# Mutating a minibinder against a Hyloidea TIL domain-containing protein

The target was a TIL domain-containing protein from Hyloidea.

Target sequence: MAFWSILLFLQPWIFVSLSEIVEFQSISKGCEDPYKVFRDKRMCYNNCDNLNSTTEACVKPLVYGCDCMDGYVYQSATSNVCVPVSSCNVICPPHMHFDPCLTSYRPTCSTLYKPPILSKGCLPRCVCNTGYVLSDAPVPTCVPIVNCKSIILVNA

Starting binder sequence: MSEKEKLREELQSEEFKEYIEKQKEKLKEKLKKENLKLRSDKIFDLVFDFALDLVVDKVLEEKLFDFEEPFDEEIDKLVKIVKEQYEEQKKEKQ

Predicted complex (target, then binder):
């Protein structure tokens, strides 16, 4: 009779301790996928099919969650699998070349003289070749910088 | 590293610093002579970097051993383009 009473008093404490340990370990592990990292701010879901866009592929803020780490992107627009950026067959538009890890957003004619806006991680993107910059059109294209209206001061 | 990248890196080294500054001063003087003013030093550096890229391409493709004539040619072309842009914007403001 006495040893049964002792076991009953210990069970609730053990159950609570195990539940807390499991929850703590889950929180401290971060992402289950070894190619993902937990991000606490806006993230862009880059994938092999959208890396050659001249517009920013991620215009919506994303919430907290696991996202591909630097050097990796999603395999496709509908895939949750991270693949190395080098495995994508990116074909860039004219006057562009692929950069696997930009650290700032691409300028346009109107933003060219402003300080760059830093990205939160690698932005694998096509970038304009030297001497070219993205136009201000709704679908930007690379134009020679000397063709930007914003580079010249016209007297008032 | 490509031949283009090697040559660009070499021209931006301390060995060629004085020569490159001379070419930058040529661009500044020609813009000033035409009463053209670029918006900032950053814009000037980008325009000059475009001229440098075109010069390197020309030197490598044509197997030239001198940069002076290619620089004079590309700088003159860019100044002409900038001048045409200025005249267009001046008409639009009137």
């Amino acid at each position: 009779m006495a040893f049964w009473s002792i076991l009953l008093f210990l069970q609730p404490w053990i159950f609570v301790s195990l539940s807390e340990i499991v929850e703590f370990q889950s929180i401290s592990k971060g992402c289950e996928d070894p190619y993902k990292v937990f991000r606490d701010k806006r993230m862009c879901y880059n994938n092999c099919d959208n890396l050659n866009s001249t517009t920013e592929a991620c215009v919506k803020p994303l919430v907290y969650g696991c996202d591909c780490m630097d050097g990796y992107v999603y395999q496709s627009a509908t895939s949750n699998v991270c693949v190395p950026v080098s495995s994508c067959n990116v074909i860039c538009p004219p006057h562009m070349h692929f950069d696997p890890c930009l650290t700032s957003y691409r300028p346009t004619c109107s933003t060219l003289y402003k300080p760059p806006i830093l990205s939160k991680g690698c932005l694998p993107r096509c970038v304009c070749n030297t001497g070219y910059v993205l136009s201000d059109a709704p679908v930007p294209t690379c134009v020679p910088i000397v063709n930007c209206k914003s580079i010249i001061l016209v007297n008032a | 590293m490509s031949e283009k990248e090697k040559l660009r890196e070499e021209l931006q080294s301390e060995e060629f610093k004085e020569y490159i500054e001379k070419q930058k001063e040529k661009l500044k003087e020609k813009l000033k002579k035409e009463n053209l003013k670029l918006r900032s030093d950053k814009i000037f550096d980008l325009v000059f970097d475009f001229a440098l890229d075109l010069v390197v391409d020309k030197v490598l493709e044509e197997k030239l051993f001198d940069f002076e004539e290619p620089f004079d040619e590309e700088i003159d072309k860019l100044v002409k383009i900038v001048k045409e842009q200025y005249e267009e914007q001046k008409k639009e403001k009137q």

All structures and binding changes described here were predicted by computation, not observed experimentally.

## Design 1: S40Y, V82Y

Mutating the binder from S to Y at position 40 and V to Y at position 82 gave a large predicted loss against the starting design, the initial reference. Loop residue S40 had only grazed target Y113, while V82 in helix 4 had rested against target V146 and I152. A tyrosine may have been too bulky there, but the variant could not be placed reliably.

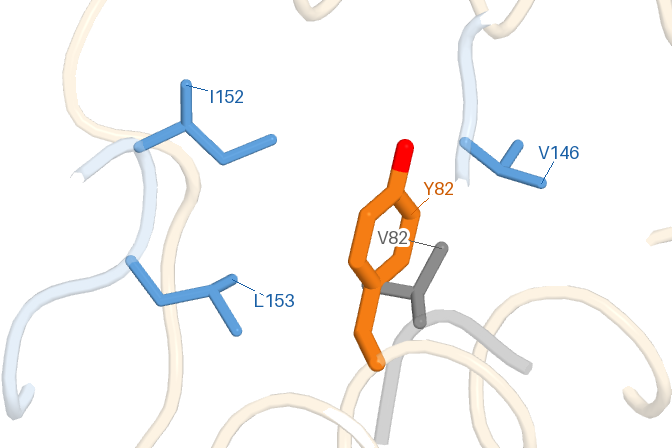
V to Y at position 82 beside target V146, I152 and L153, with the old side chain gray, the new one orange and target residues blue. Dashes in these pictures mark polar contacts in a single prediction; the description keeps to bonds found in a majority of the models.

## Design 2: L38I, Q85N, Y86K

With L to I at position 38, Q to N at position 85 and Y to K at position 86, the binder ranked lower. I38 only brushed target I151, where leucine had packed, and K86 kept little of the tyrosine's contact with target I152 and V154. N85 hydrogen-bonded to the target backbone at V146 instead of N147, and binder K42 lost its backbone bonds to target L112 and K114. Thinner hydrophobic packing plausibly contributed.

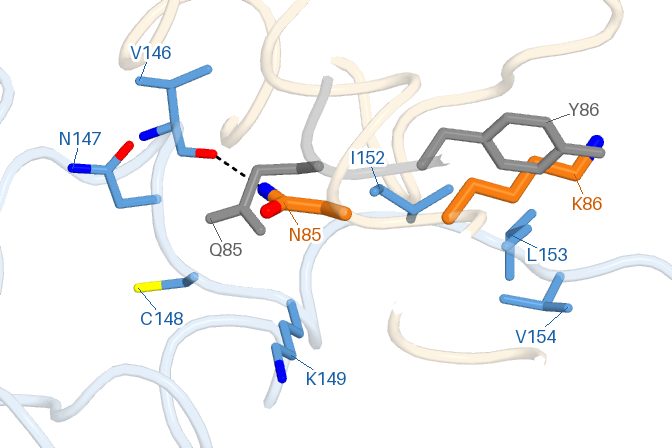
Q to N at position 85 and Y to K at position 86, near target V146, N147, I152 and V154.

## Design 3: R8K, L78Q, I81V

Together, R to K at position 8, L to Q at position 78 and I to V at position 81 were expected to reduce affinity sharply. In helix 1, R8 had hardly reached target T130, but L78 and I81 in helix 4 had both covered target V146. No dependable complex emerged, though a polar glutamine and a shorter valine would probably shelter that hydrophobic side chain less well.

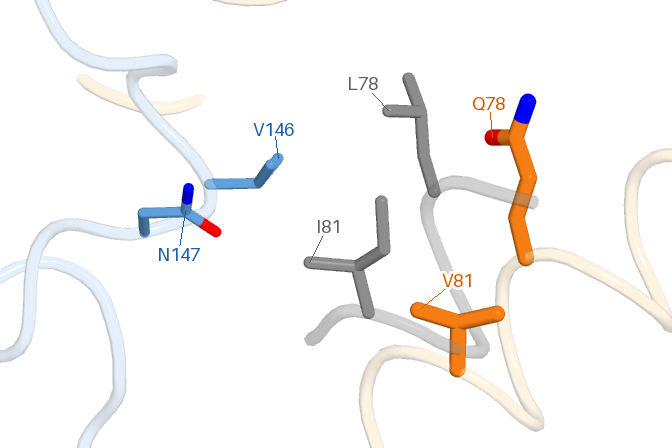
L to Q at position 78 and I to V at position 81, overlaid on the reference pose beside target V146 and N147.

## Design 4: K37A, L38V, F50Y

The modelled interaction got weaker with K to A at position 37, L to V at position 38 and F to Y at position 50. The binder's K37 and L38 had lain against target L153 and I151 respectively, and F50 in helix 3 against target G131 and Y132. Trimming the loop side chains or burying a new hydroxyl could have been costly; the pose was too uncertain to tell.

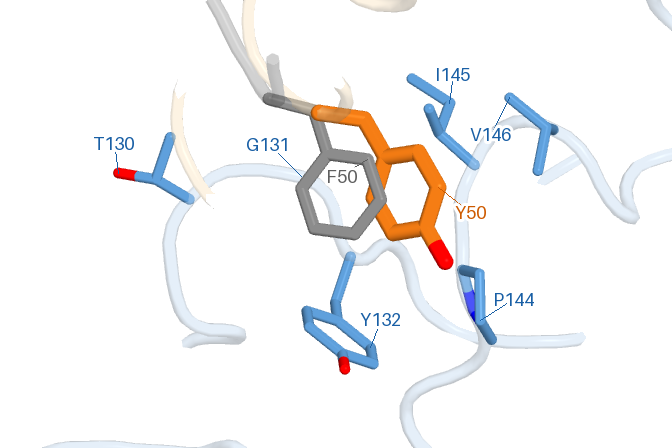
F to Y at position 50, near target G131, Y132 and P144.

## Design 5: F50N, E92D, K93L

A predicted loss followed F to N at position 50, E to D at position 92 and K to L at position 93. The binder gave up its aromatic ring against target G131 and Y132. Near the end of helix 4, E92 had formed a salt bridge with target K149, and K93 had touched target V154. What their replacements did remained unresolved.

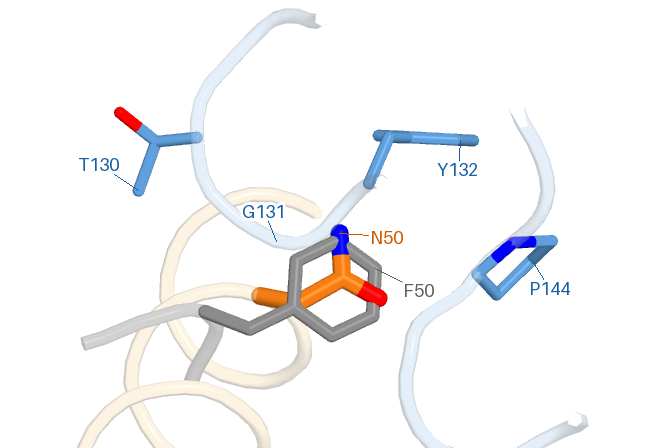
F to N at position 50, alongside target T130, G131, Y132 and P144.

## Design 6: K42L, Q85S, Y86I

The binder carrying K to L at position 42, Q to S at position 85 and Y to I at position 86 ranked far lower. It had no trustworthy pose, so any explanation rested on the old contacts. Leucine could not reproduce the hydrogen bonds from K42, in helix 3, to the backbone of target L112 and K114. The smaller S85 and I86 may also have fallen short of target N147, I152 and V154.

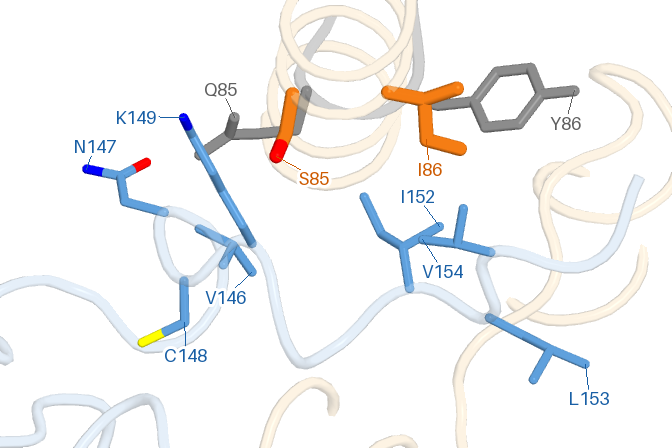
Q to S at position 85 and Y to I at position 86, with target N147, I152 and V154.

## Design 7: R39M, I43A, Q85V

Changing R to M at position 39, I to A at position 43 and Q to V at position 85 greatly weakened the modelled interaction. The binder's R39 and I43 had shared target Y113 and I151, with I43 also reaching target L112. Alanine probably left a gap in this cluster, and valine lacked the amide that had bonded to target N147. The new arrangement could not be established.

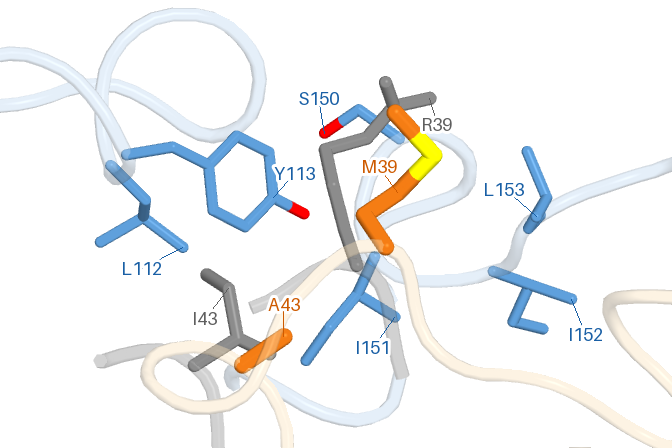
R to M at position 39 and I to A at position 43, among target L112, Y113, I151 and L153.

## Design 8: F44L, I81E, Q89V

A large predicted loss came with F to L at position 44, I to E at position 81 and Q to V at position 89. Binder F44 had made no lasting target contact, whereas Q89 had bonded to the backbone of target K149 and touched target V154. Replacing I81 with a charge beside target V146 was a plausible culprit, although the mutations were not separated and the binding geometry was unclear.

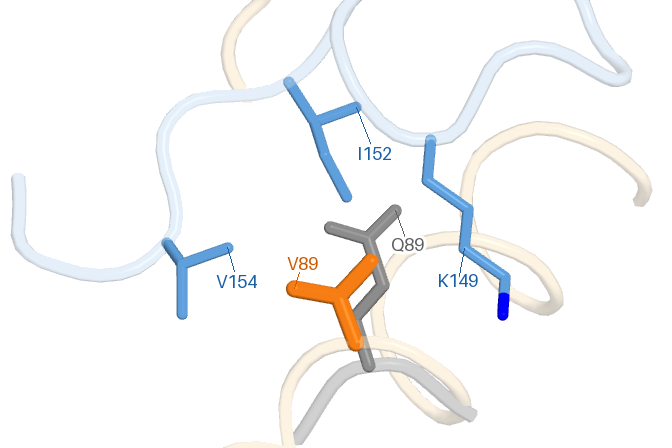
Q to V at position 89, near target K149, I152 and V154.

## Design 9: R39V, K42I

The pair R to V at position 39 and K to I at position 42 was expected to reduce affinity substantially. From the binder loop, R39 had stretched across target Y113, I151 and L153, and both original residues had hydrogen-bonded to the target backbone. Short, branched hydrocarbons offered neither that reach nor side-chain donors, which may explain why no convincing complex was found.

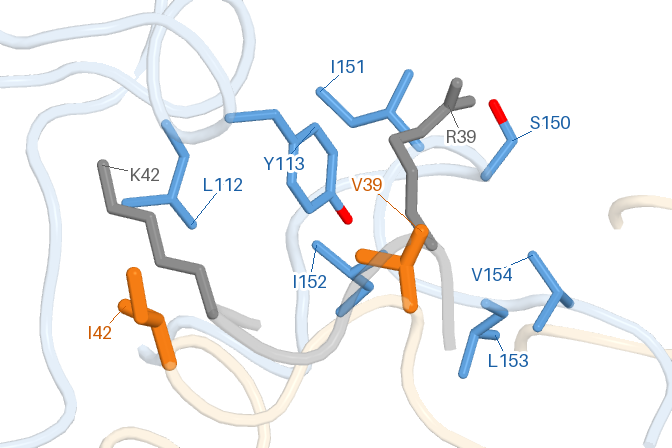
R to V at position 39 and K to I at position 42, beside target L112, Y113, S150 and I151.

## Design 10: R8K, Q85E, E92I

Combining R to K at position 8, Q to E at position 85 and E to I at position 92 left the design ranked far lower. Its placement was uncertain, but glutamate could not donate the hydrogen bond that binder Q85 had made to the backbone of target N147. Nor could isoleucine keep the salt bridge to target K149. Either seemed a likelier cause than the conservative change at peripheral position 8.

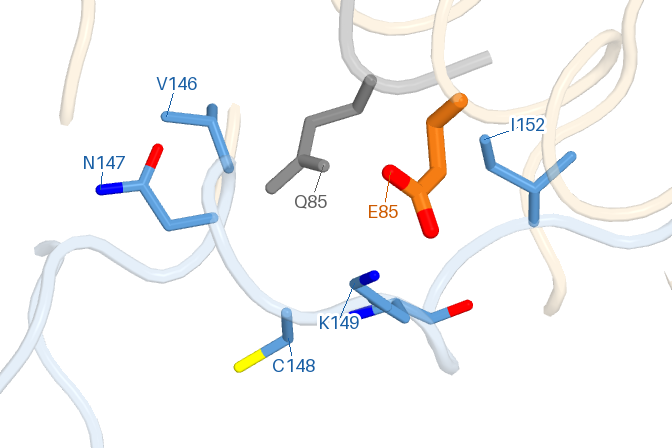
Q to E at position 85, with target V146, N147 and K149.

## Design 11: L46M, Y86E, Q89V

Mutating L to M at position 46, Y to E at position 86 and Q to V at position 89 gave a predicted gain. In helix 3, M46 kept the leucine's contacts with target L112 and I145. E86 still touched target I152 but released V154, while V89 packed against target K149 and V154 without the glutamine's hydrogen bond.

Nearby, binder E88 gained a salt bridge to target K149, and binder K90 took over from K93 against target V154. These adjustments may have outweighed the lost bonds, including that from binder Q85 to target N147. All three mutations were carried forward in the new reference.

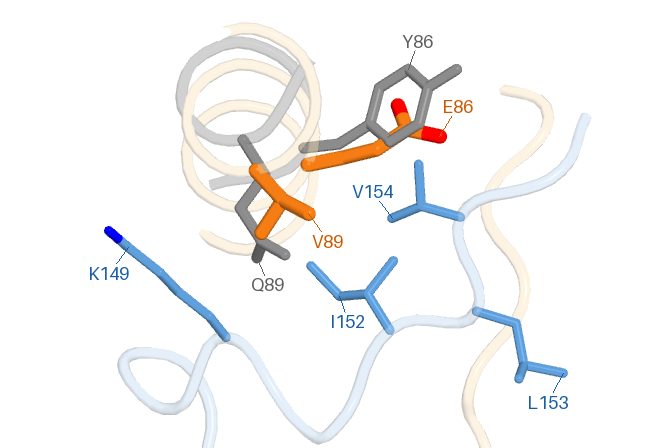
Q to V at position 89 and Y to E at position 86, near target K149, I152 and V154.

## Design 12: I43W, Q85K, E86Y

The modelled interaction became much weaker with I to W at position 43, Q to K at position 85 and E to Y at position 86. Binder I43 had fitted among target L112, Y113 and I151, where tryptophan may have been too large. Lysine at 85 might also have been repelled by target K149. Without a reliable pose, both ideas remained conjecture.

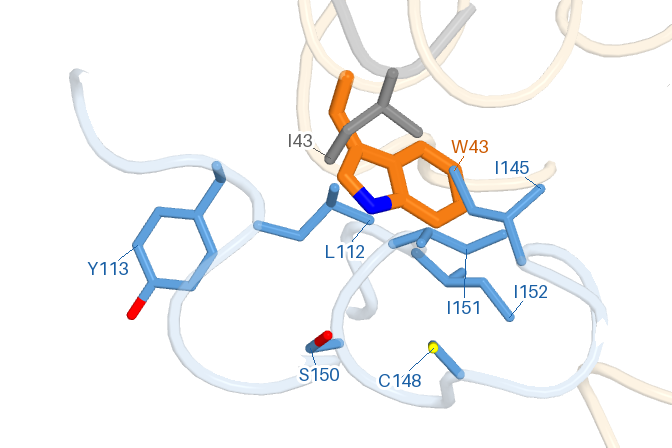
I to W at position 43, superimposed on the reference pose with target L112, Y113 and I151.

## Design 13: M46L, D53E

Predicted affinity was essentially unchanged by M to L at position 46 and D to E at position 53. Leucine met the same target residues, L112 and I145, and the longer E53 in helix 3 reached target T130. Unless the two effects cancelled, methionine had probably contributed little to the predicted gain in design 11. The reference kept M46 and D53.

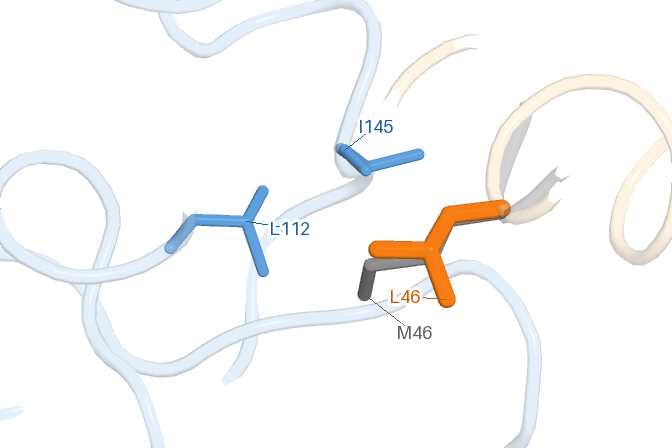
M to L at position 46, beside target L112 and I145.

## Design 14: L38A, I81V

With L to A at position 38 and I to V at position 81, the binder ranked far below the reference. Both mutations shortened hydrophobic side chains, which had touched target I151 and V146 respectively. The new contacts could not be assigned. Every design altering I81 had fared badly, suggesting that its bulk and nonpolar character mattered, though it was never mutated alone.

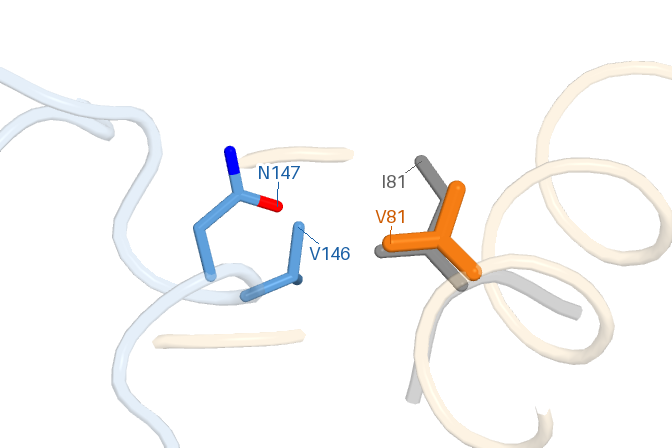
I to V at position 81, near target V146 and N147.

## Design 15: R8D, E92D

Changing R to D at position 8 and E to D at position 92 was expected to reduce affinity. D8 lost the arginine's marginal contact with target T130, but D92 preserved the salt bridge to target K149. Elsewhere, binder V82 lost target V146 while binder Q85 picked up target I152. These small shifts did not clearly explain the result.

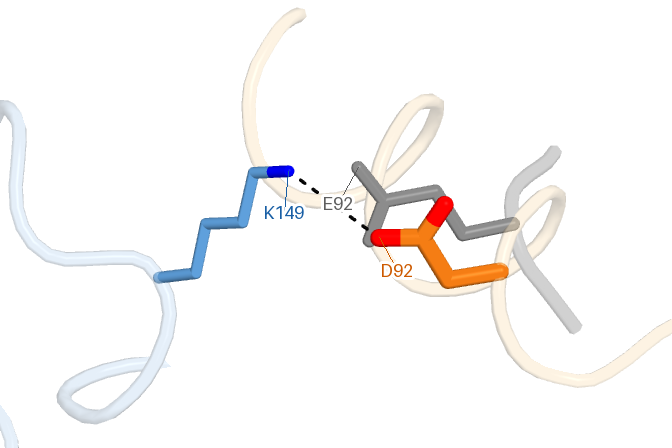
E to D at position 92, with target K149.

## Design 16: K37R, K42M, F50E

The combination of K to R at position 37, K to M at position 42 and F to E at position 50 produced a large predicted loss. R37 retained the backbone pairing with target L153, and M42 lay against target Y113, whereas this reference's lysine had only skimmed target L112 and K114. E50 left the ring's site on target G131, Y132 and P144 and touched target V146, which binder V82 no longer reached. Exchanging an aromatic ring for a charge on this largely nonpolar surface was the likeliest cause.

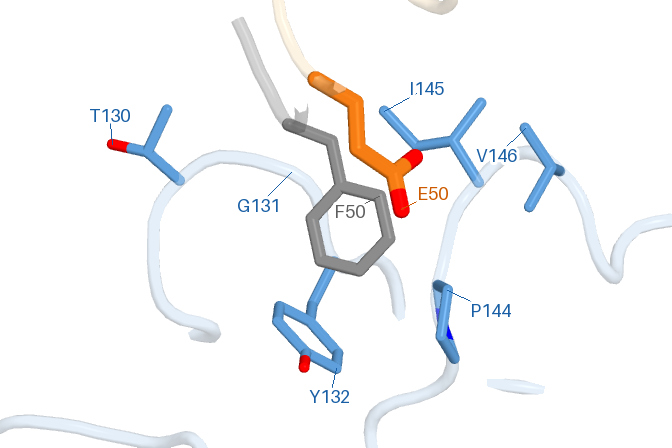
F to E at position 50, among target G131, Y132, P144 and V146.

## Design 17: N35I, E86V, V89D

After N to I at position 35, E to V at position 86 and V to D at position 89, the modelled interaction was far weaker. Loop residue N35 had had no regular target partner, while E86 had touched target I152, and V89 target K149 and V154. Aspartate may have suited that packing role poorly despite the nearby lysine, but the complex was too ill-defined to check.

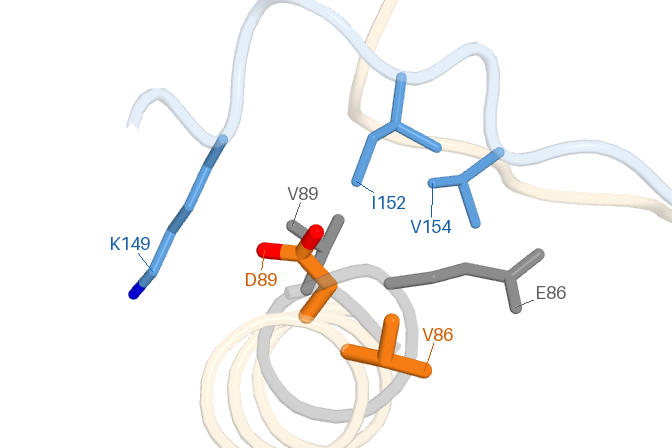
V to D at position 89 and E to V at position 86, placed on the reference pose near target K149, I152 and V154.

## Design 18: V82L, Q85T

Together, V to L at position 82 and Q to T at position 85 were expected to enhance affinity. L82 kept target V146 and I152 as partners, perhaps filling the space between them better. Where glutamine had touched only target N147, T85 also met target K149 and I152 and hydrogen-bonded to the backbone of V146. Binder E92 added packing against target K149.

This closer fit of helix 4 apparently outweighed three losses: binder L38 against target I151, binder F50 against target P144, and the binder's E88 salt bridge. Both mutations were kept, and neither could be credited alone.

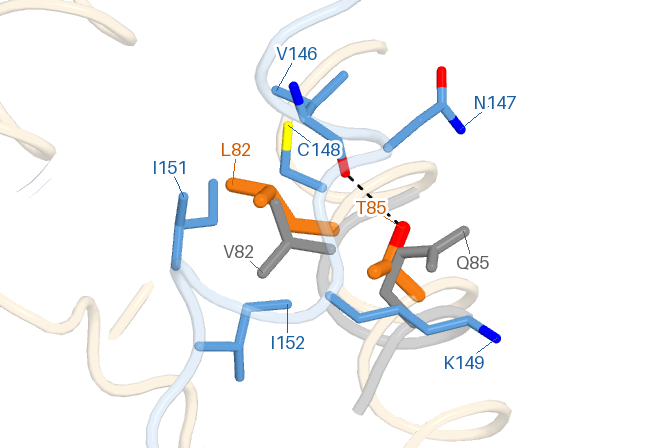
Q to T at position 85 and V to L at position 82, beside target V146, N147, K149 and I152.

## The final design: L46M, V82L, Q85T, Y86E, Q89V

Design 18 was the best overall. It ranked far higher than the start and had a confidently predicted interface.

Final binder sequence: MSEKEKLREELQSEEFKEYIEKQKEKLKEKLKKENLKLRSDKIFDMVFDFALDLVVDKVLEEKLFDFEEPFDEEIDKLVKILKETEEEVKKEKQ

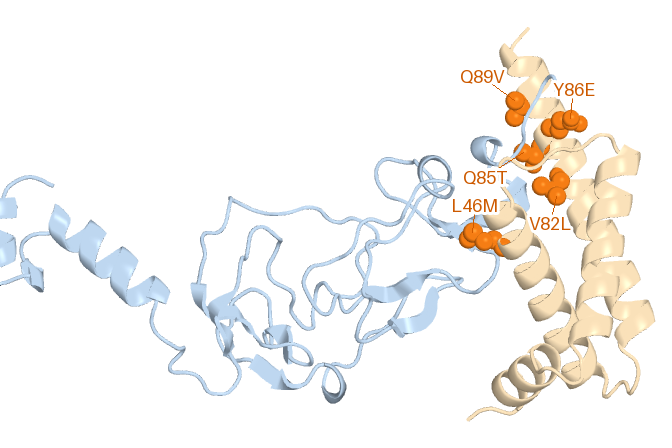
The whole final complex, with the target pale blue, the binder pale orange and side chains that differ from the start as orange spheres.

## What this target wants from a binder

The predictions favored hydrophobic coverage by two binder helices. In helix 3, that meant I43 against target L112, Y113 and I151, methionine or leucine at 46, and phenylalanine at 50 over target G131 and Y132. Binder V47 joined L78, I81 and L82 of helix 4 around target V146.

Around this core, the favored binder paired its backbone at 37 and 39 with target L153 and I151, and kept long hydrogen-bond donors, R39 and K42. Along helix 4, it combined a small polar threonine at 85 with E86 against target I152, V89 against target K149 and V154, and an acidic E92 opposite that lysine.

The predictions argued against charged or polar replacements at binder positions 50, 78 and 81, large aromatics at 43 and 82, and shorter side chains at 38, 39, 43 and 81. Because mutations always came in groups, these preferences remained inferences from their combined effects.